# Refining a Nanobody Against a DUF3194 Domain, Round by Round

The target is a DUF3194 domain-containing protein from Bacillales, and the binder is a nanobody. No binder described here has been made or tested; the structures and the binding effects are all computed predictions.

Target sequence: MKMGEKLKLEEKLMRFAVPALYNKMVETFSAVNLHPHDVQGTVVKDESGFTVTLRFAADFSTSVSAHISFEQADHPDDEVTRFLDDAARKCKSQLISDYYKMIKL
Starting binder sequence: EVKLVESGGGLVQPGGSLRLSCAASGSIFSFYFMGWYRQTPGKQRDLVADISIDGRTLYGDSVKGRFTISRDNTKNTVYLQMNSLKPEDTAVYYCYGWLSRRKLYWGQGTQVTVSS

In silico complex, binder last:
């Protein structure tokens, strides 16, 4: 296989690029009362899979990332589930923090 | 459009009780936090109570032990049971709801007056 010198890896929205993974993320976040709009998910495809980045907080400045295989993107396994669970926990913690900053006003 | 509507305010004697209700309409999602603020004329507003979607509560020091906040997530409604009311509790009570991120929704307020 031949790769061009200027092959650019492009960040894509998880919802459109990896719908099975996106659906698993929504299910995981919903189980802890988080809305899909509390998180922004993107992926960058490479030759062995995807680098997944989930962003949250009020300004989406907090993020977590993991690399997963093409098979894991189509059929999320225990490793993916653990990554998503950890992301949801961090997102919830940030959501609560953001609320208490706002409510003091 | 999300709208919060308070009810249950009124005039009550010291030592009496009132129950406030606040119903949200127009939101397809439950608020993560709901709560109550109150505004006394000439004073800064203060947090009365809040409650998370998981049922975790927080109370202002002046109302602990006398007020109880609760919610019905299926109706997207929050309640405030106010017992042992004092003249100092006289205020306009505002319901609020917080969906996520940075958006806080407010009701129009309901007057509570405690006087002999």
């Amino acid at each position: 296989m031949k790769m061009g010198e200027k092959l650019k890896l492009e960040e894509k929205l998880m919802r459109f690029a990896v719908p099975a993974l996106y659906n698993k993320m929504v299910e995981t976040f919903s189980a802890v009362n988080l809305h899909p709009h509390d998180v922004q998910g993107t992926v960058v495809k490479d030759e062995s899979g995807f680098t997944v980045t989930l962003r949250f907080a009020a300004d989406f400045s907090t993020s977590v990332s993991a690399h997963i295989s093409f098979e894991q993107a189509d059929h999320p396994d225990d490793e993916v589930t653990r990554f998503l669970d950890d992301a949801a926990r961090k997102c919830k913690s940030q959501l609560i923090s953001d609320y208490y900053k706002m409510i003091k006003l | 459009e999300v709208k919060l509507v308070e009810s249950g305010g009124g005039l009550v004697q010291p030592g009496g009780s009132l129950r406030l209700s606040c119903a949200a309409s127009g939101s397809i999602f439950s608020f993560y936090f709901m709560g109550w603020y109150r505004q006394t004329p000439g004073k800064q507003r203060d947090l009365v109570a809040d409650i998370s979607i998981d049922g975790r509560t927080l109370y202002g020091d002046s109302v602990k032990g006398r007020f109880t906040i609760s919610r019905d997530n299926t109706k997207n409604t929050v309640y405030l049971q106010m017992n042992s009311l004092k003249p100092e509790d006289t205020a306009v009570y505002y319901c609020y709801g917080w969906l996520s991120r940075r958006k806080l929704y407010w009701g129009q307020g309901t007057q509570v007056t405690v006087s002999s």

Residue numbers simply count along each chain, so the binder's do not follow an antibody numbering scheme.

The site on the target combines helices and loops. One stretch runs from V32 to D38, a loop contributes A57, A58 and D59, and a later stretch runs from K92 to L105. The surface is mixed: greasy at L95, I96 and M102, aromatic at Y99 and Y100, and charged at D38, D59, K92 and D98. All three CDRs of the binder face it. Each round below tries one replacement, or several together, on the current lead.

## Round 1: L58A

L58 sits in CDR2, where its greasy side chain rests against the target's Y100. The replacement, L58A, trims it to a single methyl group.

Honestly, the L58A mutant looks like a wash in the predictions, so the starting design remains the current lead. A58 has no lasting contact with the target. The likely reading is that the leucine's contact with Y100 adds little here.

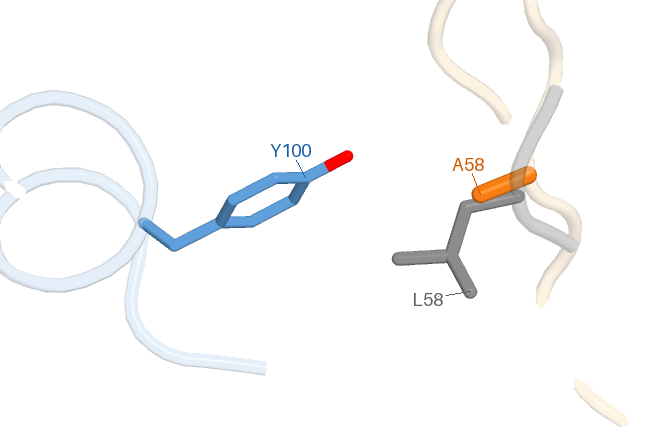
Close-up of L58A near target residue Y100, with the old side chain in gray, the new one in orange and the target in blue. Throughout, dashed lines are the polar contacts of just the one model drawn; only those that persist from model to model count as bonds in the text.

## Round 2: Y32Q

Y32, in CDR1, packs against the target's N33 and L95. Y32Q swaps its aromatic ring for a smaller, polar amide.

What Y32Q produces, where the target is concerned, is tighter predicted binding, and Q32 enters the current lead. Its side chain hydrogen-bonds to the backbone of N33 and still packs on L95. A polar group that can bond while keeping a greasy neighbor covered may explain the gain.

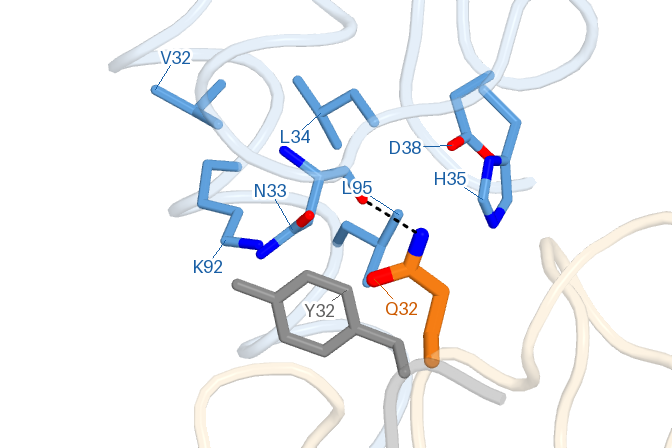
Close-up of Y32Q among target residues V32, N33, L34, H35, D38, K92 and L95.

## Round 3: W98F

W98, in CDR3, lies against the target's L95, Y99 and M102. W98F keeps an aromatic ring but a smaller one.

Predicted binding with W98F worsens, and by a large margin, so W98 stays. The model no longer settles on a dependable placement for the binder, which leaves no new contacts to interpret. A plausible cause is that phenylalanine is too small to cover what tryptophan covers.

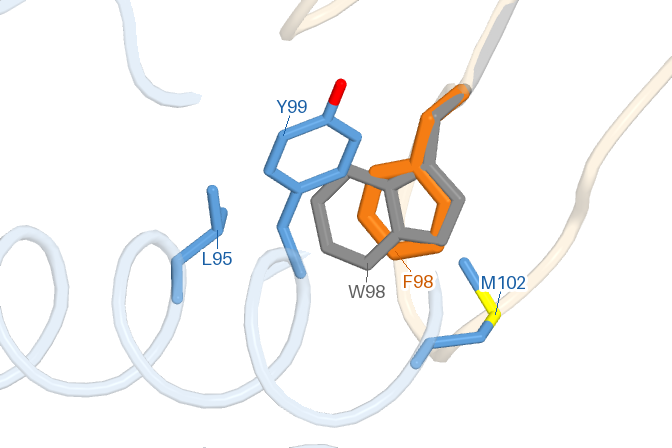
Close-up of W98F, laid onto the earlier design's pose, near target residues L95, Y99 and M102.

## Round 4: F29V, Y96I and R101S

Three replacements arrive together. In CDR1, F29 packs on the target's H35, P36 and H37. In CDR3, Y96 hydrogen-bonds to Y99 and packs on it, while the side chain of R101 bonds to the backbone of A58 and packs on A58 and F60.

Against the target, the triple variant is predicted to perform worse than the current lead, which is kept. V29 reaches only H35, I96 makes faint contact with Y99 and I103, and S101 touches nothing lastingly. S100 gains a hydrogen bond to D38, but the backbone bond from S30 to H35 disappears. Smaller side chains leave less contact overall, though the loss cannot be assigned to any one of them.

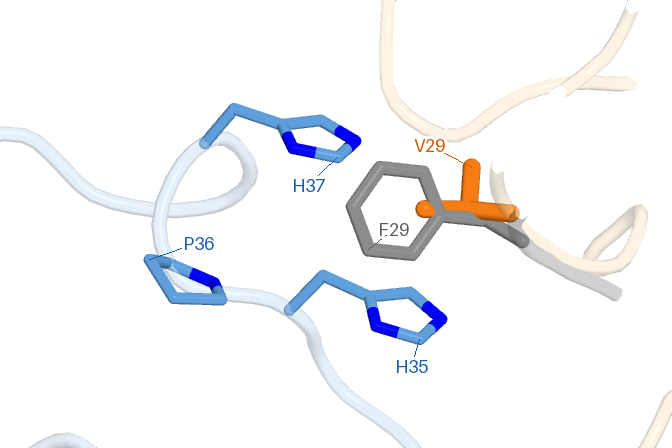
Close-up of F29V near target residues H35, P36 and H37.

## Round 5: R56I, S100G and R101Y

Another set of three. R56, in CDR2, has no lasting contact with the target. S100, in CDR3, only grazes H37 and D38. Its neighbor R101 makes the A58 and F60 contacts described in the previous round.

Honestly, the triple mutant looks like an improvement in the predictions, and I56, G100 and Y101 all join the current lead. Y101 packs on A57, A58, L95 and D98, and its side chain hydrogen-bonds to D98 and to the backbone of Q94. R102 now packs on H37, while I56 and G100 make no lasting contact. Tyrosine can both pack and hydrogen-bond, which suits this mixed patch, but the round does not separate the three effects.

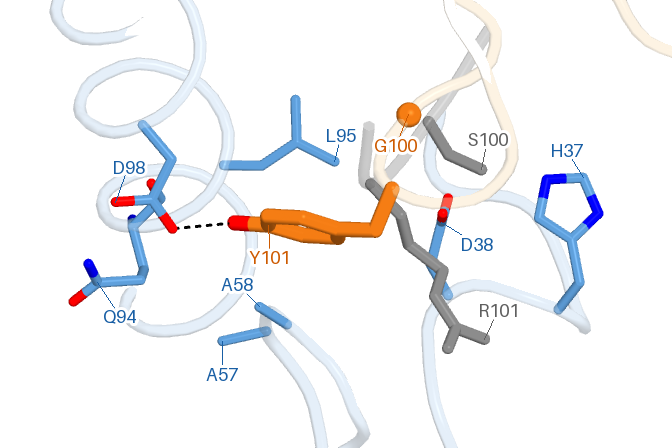
Close-up of S100G and R101Y near target residues H37, D38, A57, A58, Q94, L95 and D98.

## Round 6: Y96S

Y96, in CDR3, is tested alone. It still hydrogen-bonds to the target's Y99 and packs against it. Y96S removes the ring.

What Y96S produces, where the target is concerned, is essentially unaltered predicted binding, and Y96 stays in the lead. S96 has no lasting contact, and two others vanish: the Y37 bond to the backbone of I103 and the packing of L58 on L105. The contacts do not explain why so much can go at so little predicted cost.

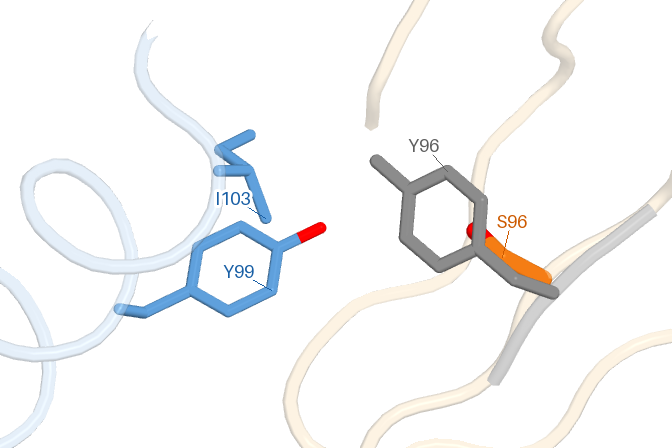
Close-up of Y96S near target residues Y99 and I103.

## Round 7: L104F

L104, near the end of CDR3, packs on the target's M102. L104F offers a larger, aromatic side chain.

Predicted binding with L104F holds about level, so L104 is retained. F104 packs on both M102 and I103, while L58 loses its contact with L105. The gain and the loss may roughly offset each other.

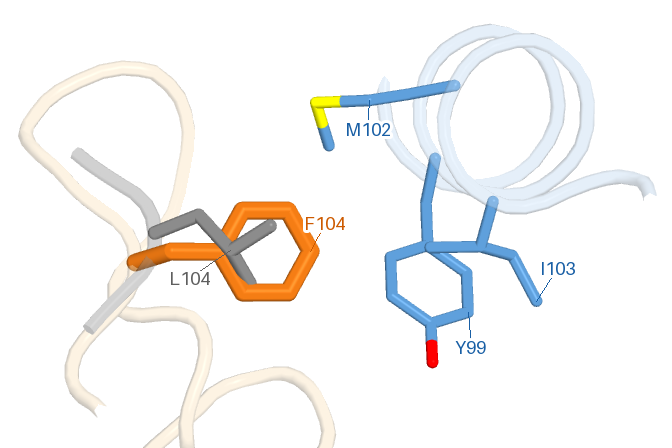
Close-up of L104F near target residues Y99, M102 and I103.

## Round 8: D50S, D54Y and L104I

Two CDR2 acids change along with L104. D50 hydrogen-bonds to the target's Y99 and packs on it. D54 hydrogen-bonds to N33 and forms a salt bridge with K92. L104 packs on M102.

Against the target, this triple variant is predicted to perform far worse than the current lead, which stands. S50 keeps the bond to Y99 but not the packing, and I104 scarcely meets M102. Y54 bonds to K92 and packs on it, yet tyrosine is uncharged, so the salt bridge is gone. That loss may contribute, but the three changes are not separated.

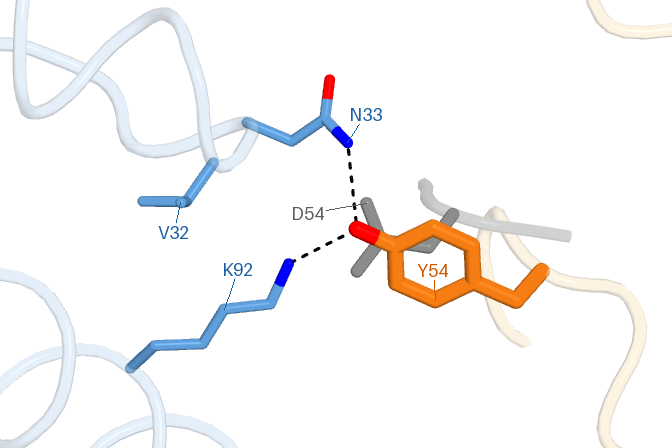
Close-up of D54Y near target residues V32, N33 and K92.

## Round 9: D54T, W98L and Y101L

D54 again holds N33 and K92, W98 covers L95, Y99 and M102, and Y101 makes the packing and hydrogen bonds gained in Round 5. This set replaces all three at once.

Honestly, the D54T, W98L and Y101L mutant looks like a large step backward in the predictions, and none of it is kept. The binder shifts on the target. T54 has no lasting contact, and L98 keeps only Y99. L101 packs on L34, K92, L95 and I96, with a backbone bond to D38. Charge and aromatic surface are lost together, so the damage cannot be divided among the three.

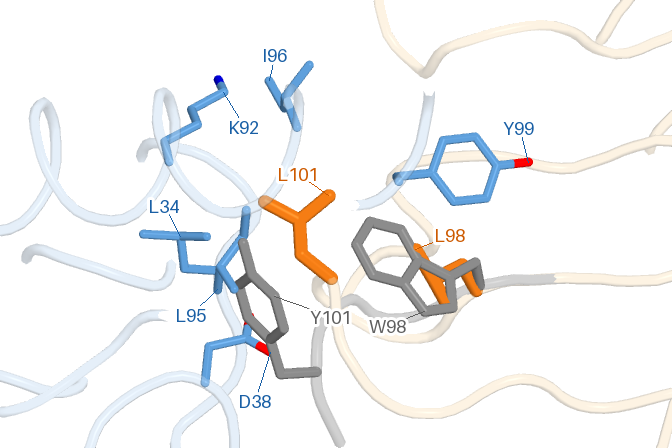
Close-up of W98L and Y101L, with the old binder laid onto the new pose, near target residues L34, D38, K92, L95, I96 and Y99.

## Round 10: F33I

F33, in CDR1, packs on the target's I96, Y99 and Y100. F33I keeps the side chain greasy but removes the ring.

What F33I produces, where the target is concerned, is much weaker predicted binding, and F33 stays. The model finds no trustworthy placement, so there are no new contacts to read. Since isoleucine is also greasy, the flat aromatic ring itself is probably what matters beside two tyrosines.

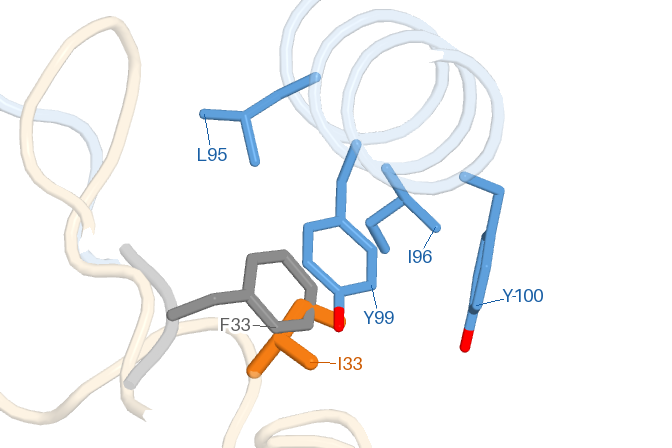
Close-up of F33I near target residues L95, I96, Y99 and Y100.

## Round 11: L58V

L58 returns, now packing on both Y100 and L105 of the target. L58V shortens it slightly.

Predicted binding with L58V holds about level, and L58 is kept. V58 still packs on Y100 but lets go of L105, while L99 picks up a contact with H37. As with alanine in Round 1, a smaller side chain seems to be tolerated here.

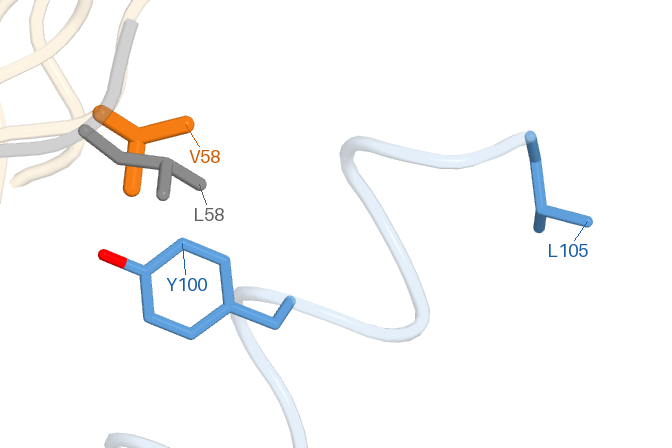
Close-up of L58V near target residues Y100 and L105.

## Round 12: D50T

D50, which bonds to the target's Y99 and packs on it, is now tested alone. D50T removes the charge but keeps a polar group.

Against the target, the D50T variant is predicted to perform on par with the current lead, which remains unchanged. T50 makes the same contacts with Y99. The negative charge therefore appears to be dispensable here.

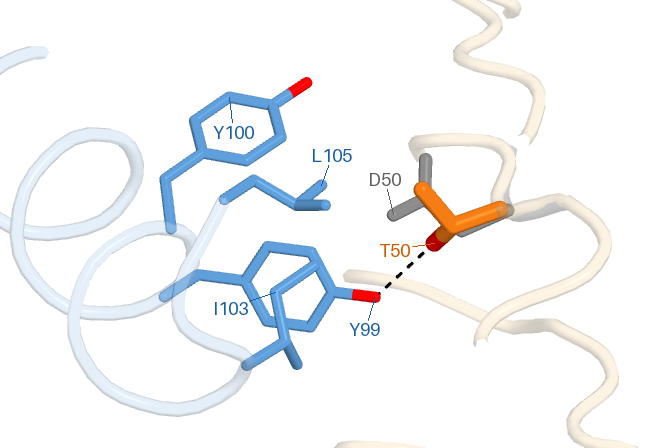
Close-up of D50T near target residues Y99, Y100, I103 and L105.

## Round 13: S30D, F33I and Y96F

S30, in CDR1, makes a backbone hydrogen bond to the target's H35. F33 packs on I96, Y99 and Y100, and Y96 bonds to Y99 and packs on it. All three change together.

Honestly, the S30D, F33I and Y96F mutant looks like a large step backward in the predictions, and the lead is unchanged. No reliable placement emerges. F33I did comparable harm alone in Round 10, so it could account for much of this; the effects of S30D and Y96F stay unknown.

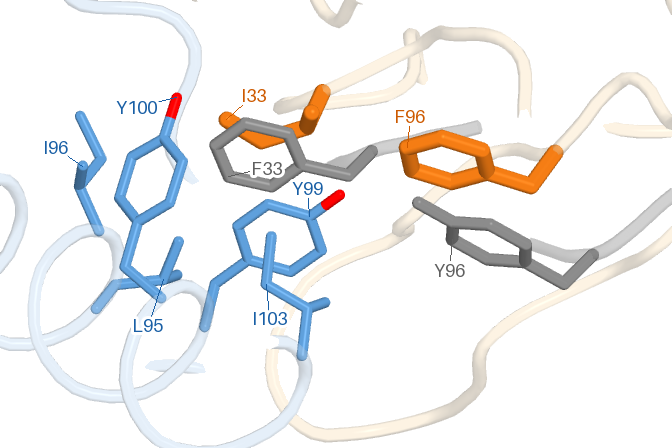
Close-up of F33I and Y96F near target residues L95, I96, Y99, Y100 and I103.

## Round 14: F29I

F29, in CDR1, packs on the target's H35, P36 and H37. F29I swaps the ring for a branched greasy chain.

What F29I produces, where the target is concerned, is nearly unaltered predicted binding, and F29 is retained. I29 packs only on H35, and R102 loses its contact with H37. The ring seems less critical here than at F33.

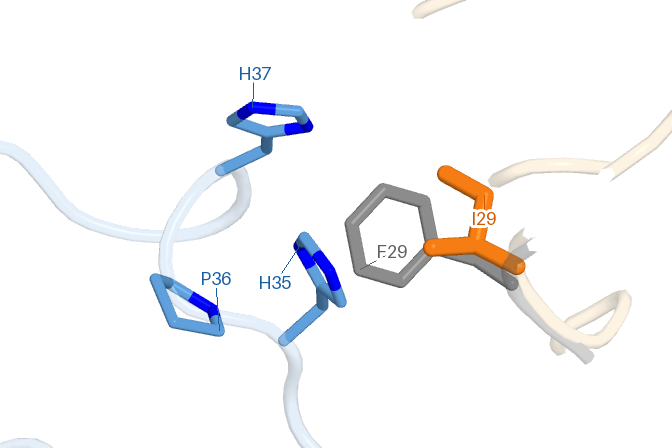
Close-up of F29I near target residues H35, P36 and H37.

## Round 15: Q32H, W98L and Y101R

Q32 bonds to the backbone of the target's N33 and packs on L95. W98 and Y101 hold the contacts already described. All three are replaced.

Predicted binding with this set worsens sharply, and the lead stands. The model offers no dependable placement. Losing the large ring of W98 is a likely contributor, given Round 3, but the shares of Q32H and Y101R cannot be told apart.

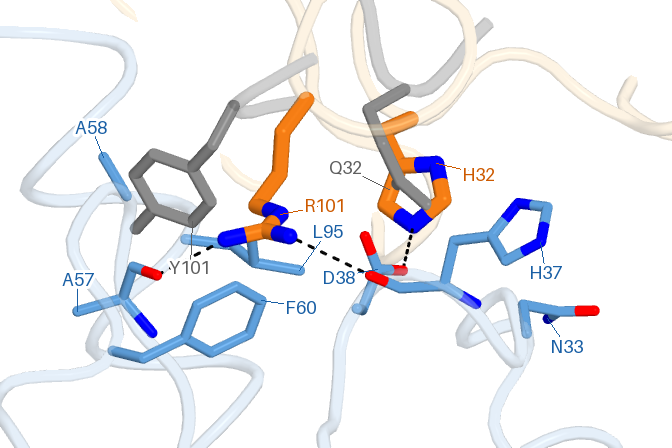
Close-up of Q32H and Y101R near target residues N33, H37, D38, A57, A58, F60 and L95.

## Round 16: Q32Y

Q32 is now replaced alone, with the tyrosine that the starting design carried. The surroundings differ, because I56, G100 and Y101 are in place.

Against the target, the Q32Y variant is predicted to perform better than the current lead, so Y32 is carried forward. Y32 packs on L34, H35, D38 and L95, and its side chain hydrogen-bonds to D38 and to the backbone of H35. L99 gains packing and a backbone bond to H37, and R102 forms a salt bridge with D59. Y101 loses its bond to the backbone of Q94. Tyrosine's ring and hydroxyl may simply find more to hold in this new setting.

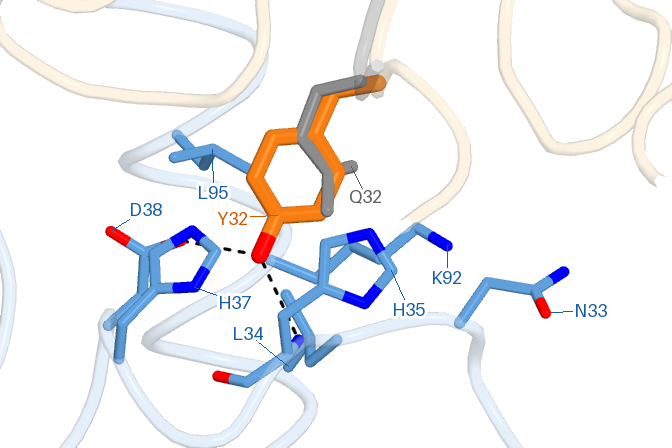
Close-up of Q32Y near target residues N33, L34, H35, H37, D38, K92 and L95.

## The final design

The Round 16 variant is the overall best, predicted to bind far better than the start. It differs from the start at just three positions: I56, G100 and Y101.

Final binder sequence: EVKLVESGGGLVQPGGSLRLSCAASGSIFSFYFMGWYRQTPGKQRDLVADISIDGITLYGDSVKGRFTISRDNTKNTVYLQMNSLKPEDTAVYYCYGWLGYRKLYWGQGTQVTVSS

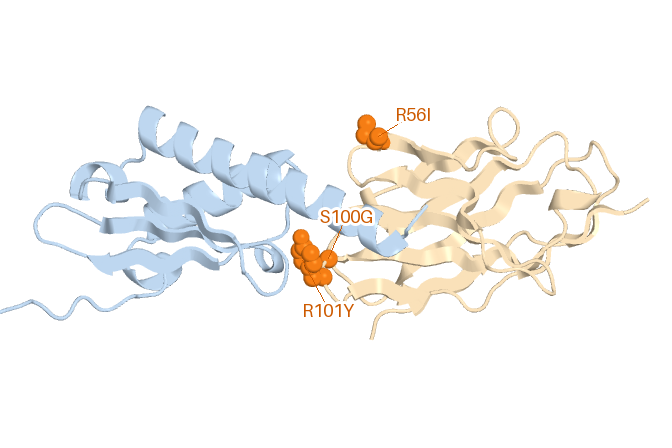
The whole final complex, with the target in pale blue, the binder in pale orange and the side chains that differ from the start as orange spheres.

## What this target wants from a binder

The predictions favor large aromatic side chains at two positions above all. F33 faces I96, Y99 and Y100, and W98 covers L95, Y99 and M102. Replacing either alone, even with another greasy residue, is predicted to be very costly.

At position 101, tyrosine appears in the improved set, and serine, leucine and arginine all appear in losing ones. That supports an aromatic residue able to hydrogen-bond near A57, A58, L95 and D98, but no round tests the position alone. Position 32 depends on its surroundings: glutamine is favored over tyrosine in the starting design, and tyrosine over glutamine once the Round 5 changes are present. A choice there deserves retesting whenever its neighbors change.

An acid at position 54 is the cautious choice, since it pairs with K92 and both replacements appear in losing sets, though never alone. Positions 29, 50, 58, 96 and 104 each tolerate at least one single replacement with little predicted change, so they offer room to adjust other properties. What to avoid is shrinking F33 or W98, and judging a residue by its contact list alone: Y96S loses several contacts at almost no predicted cost.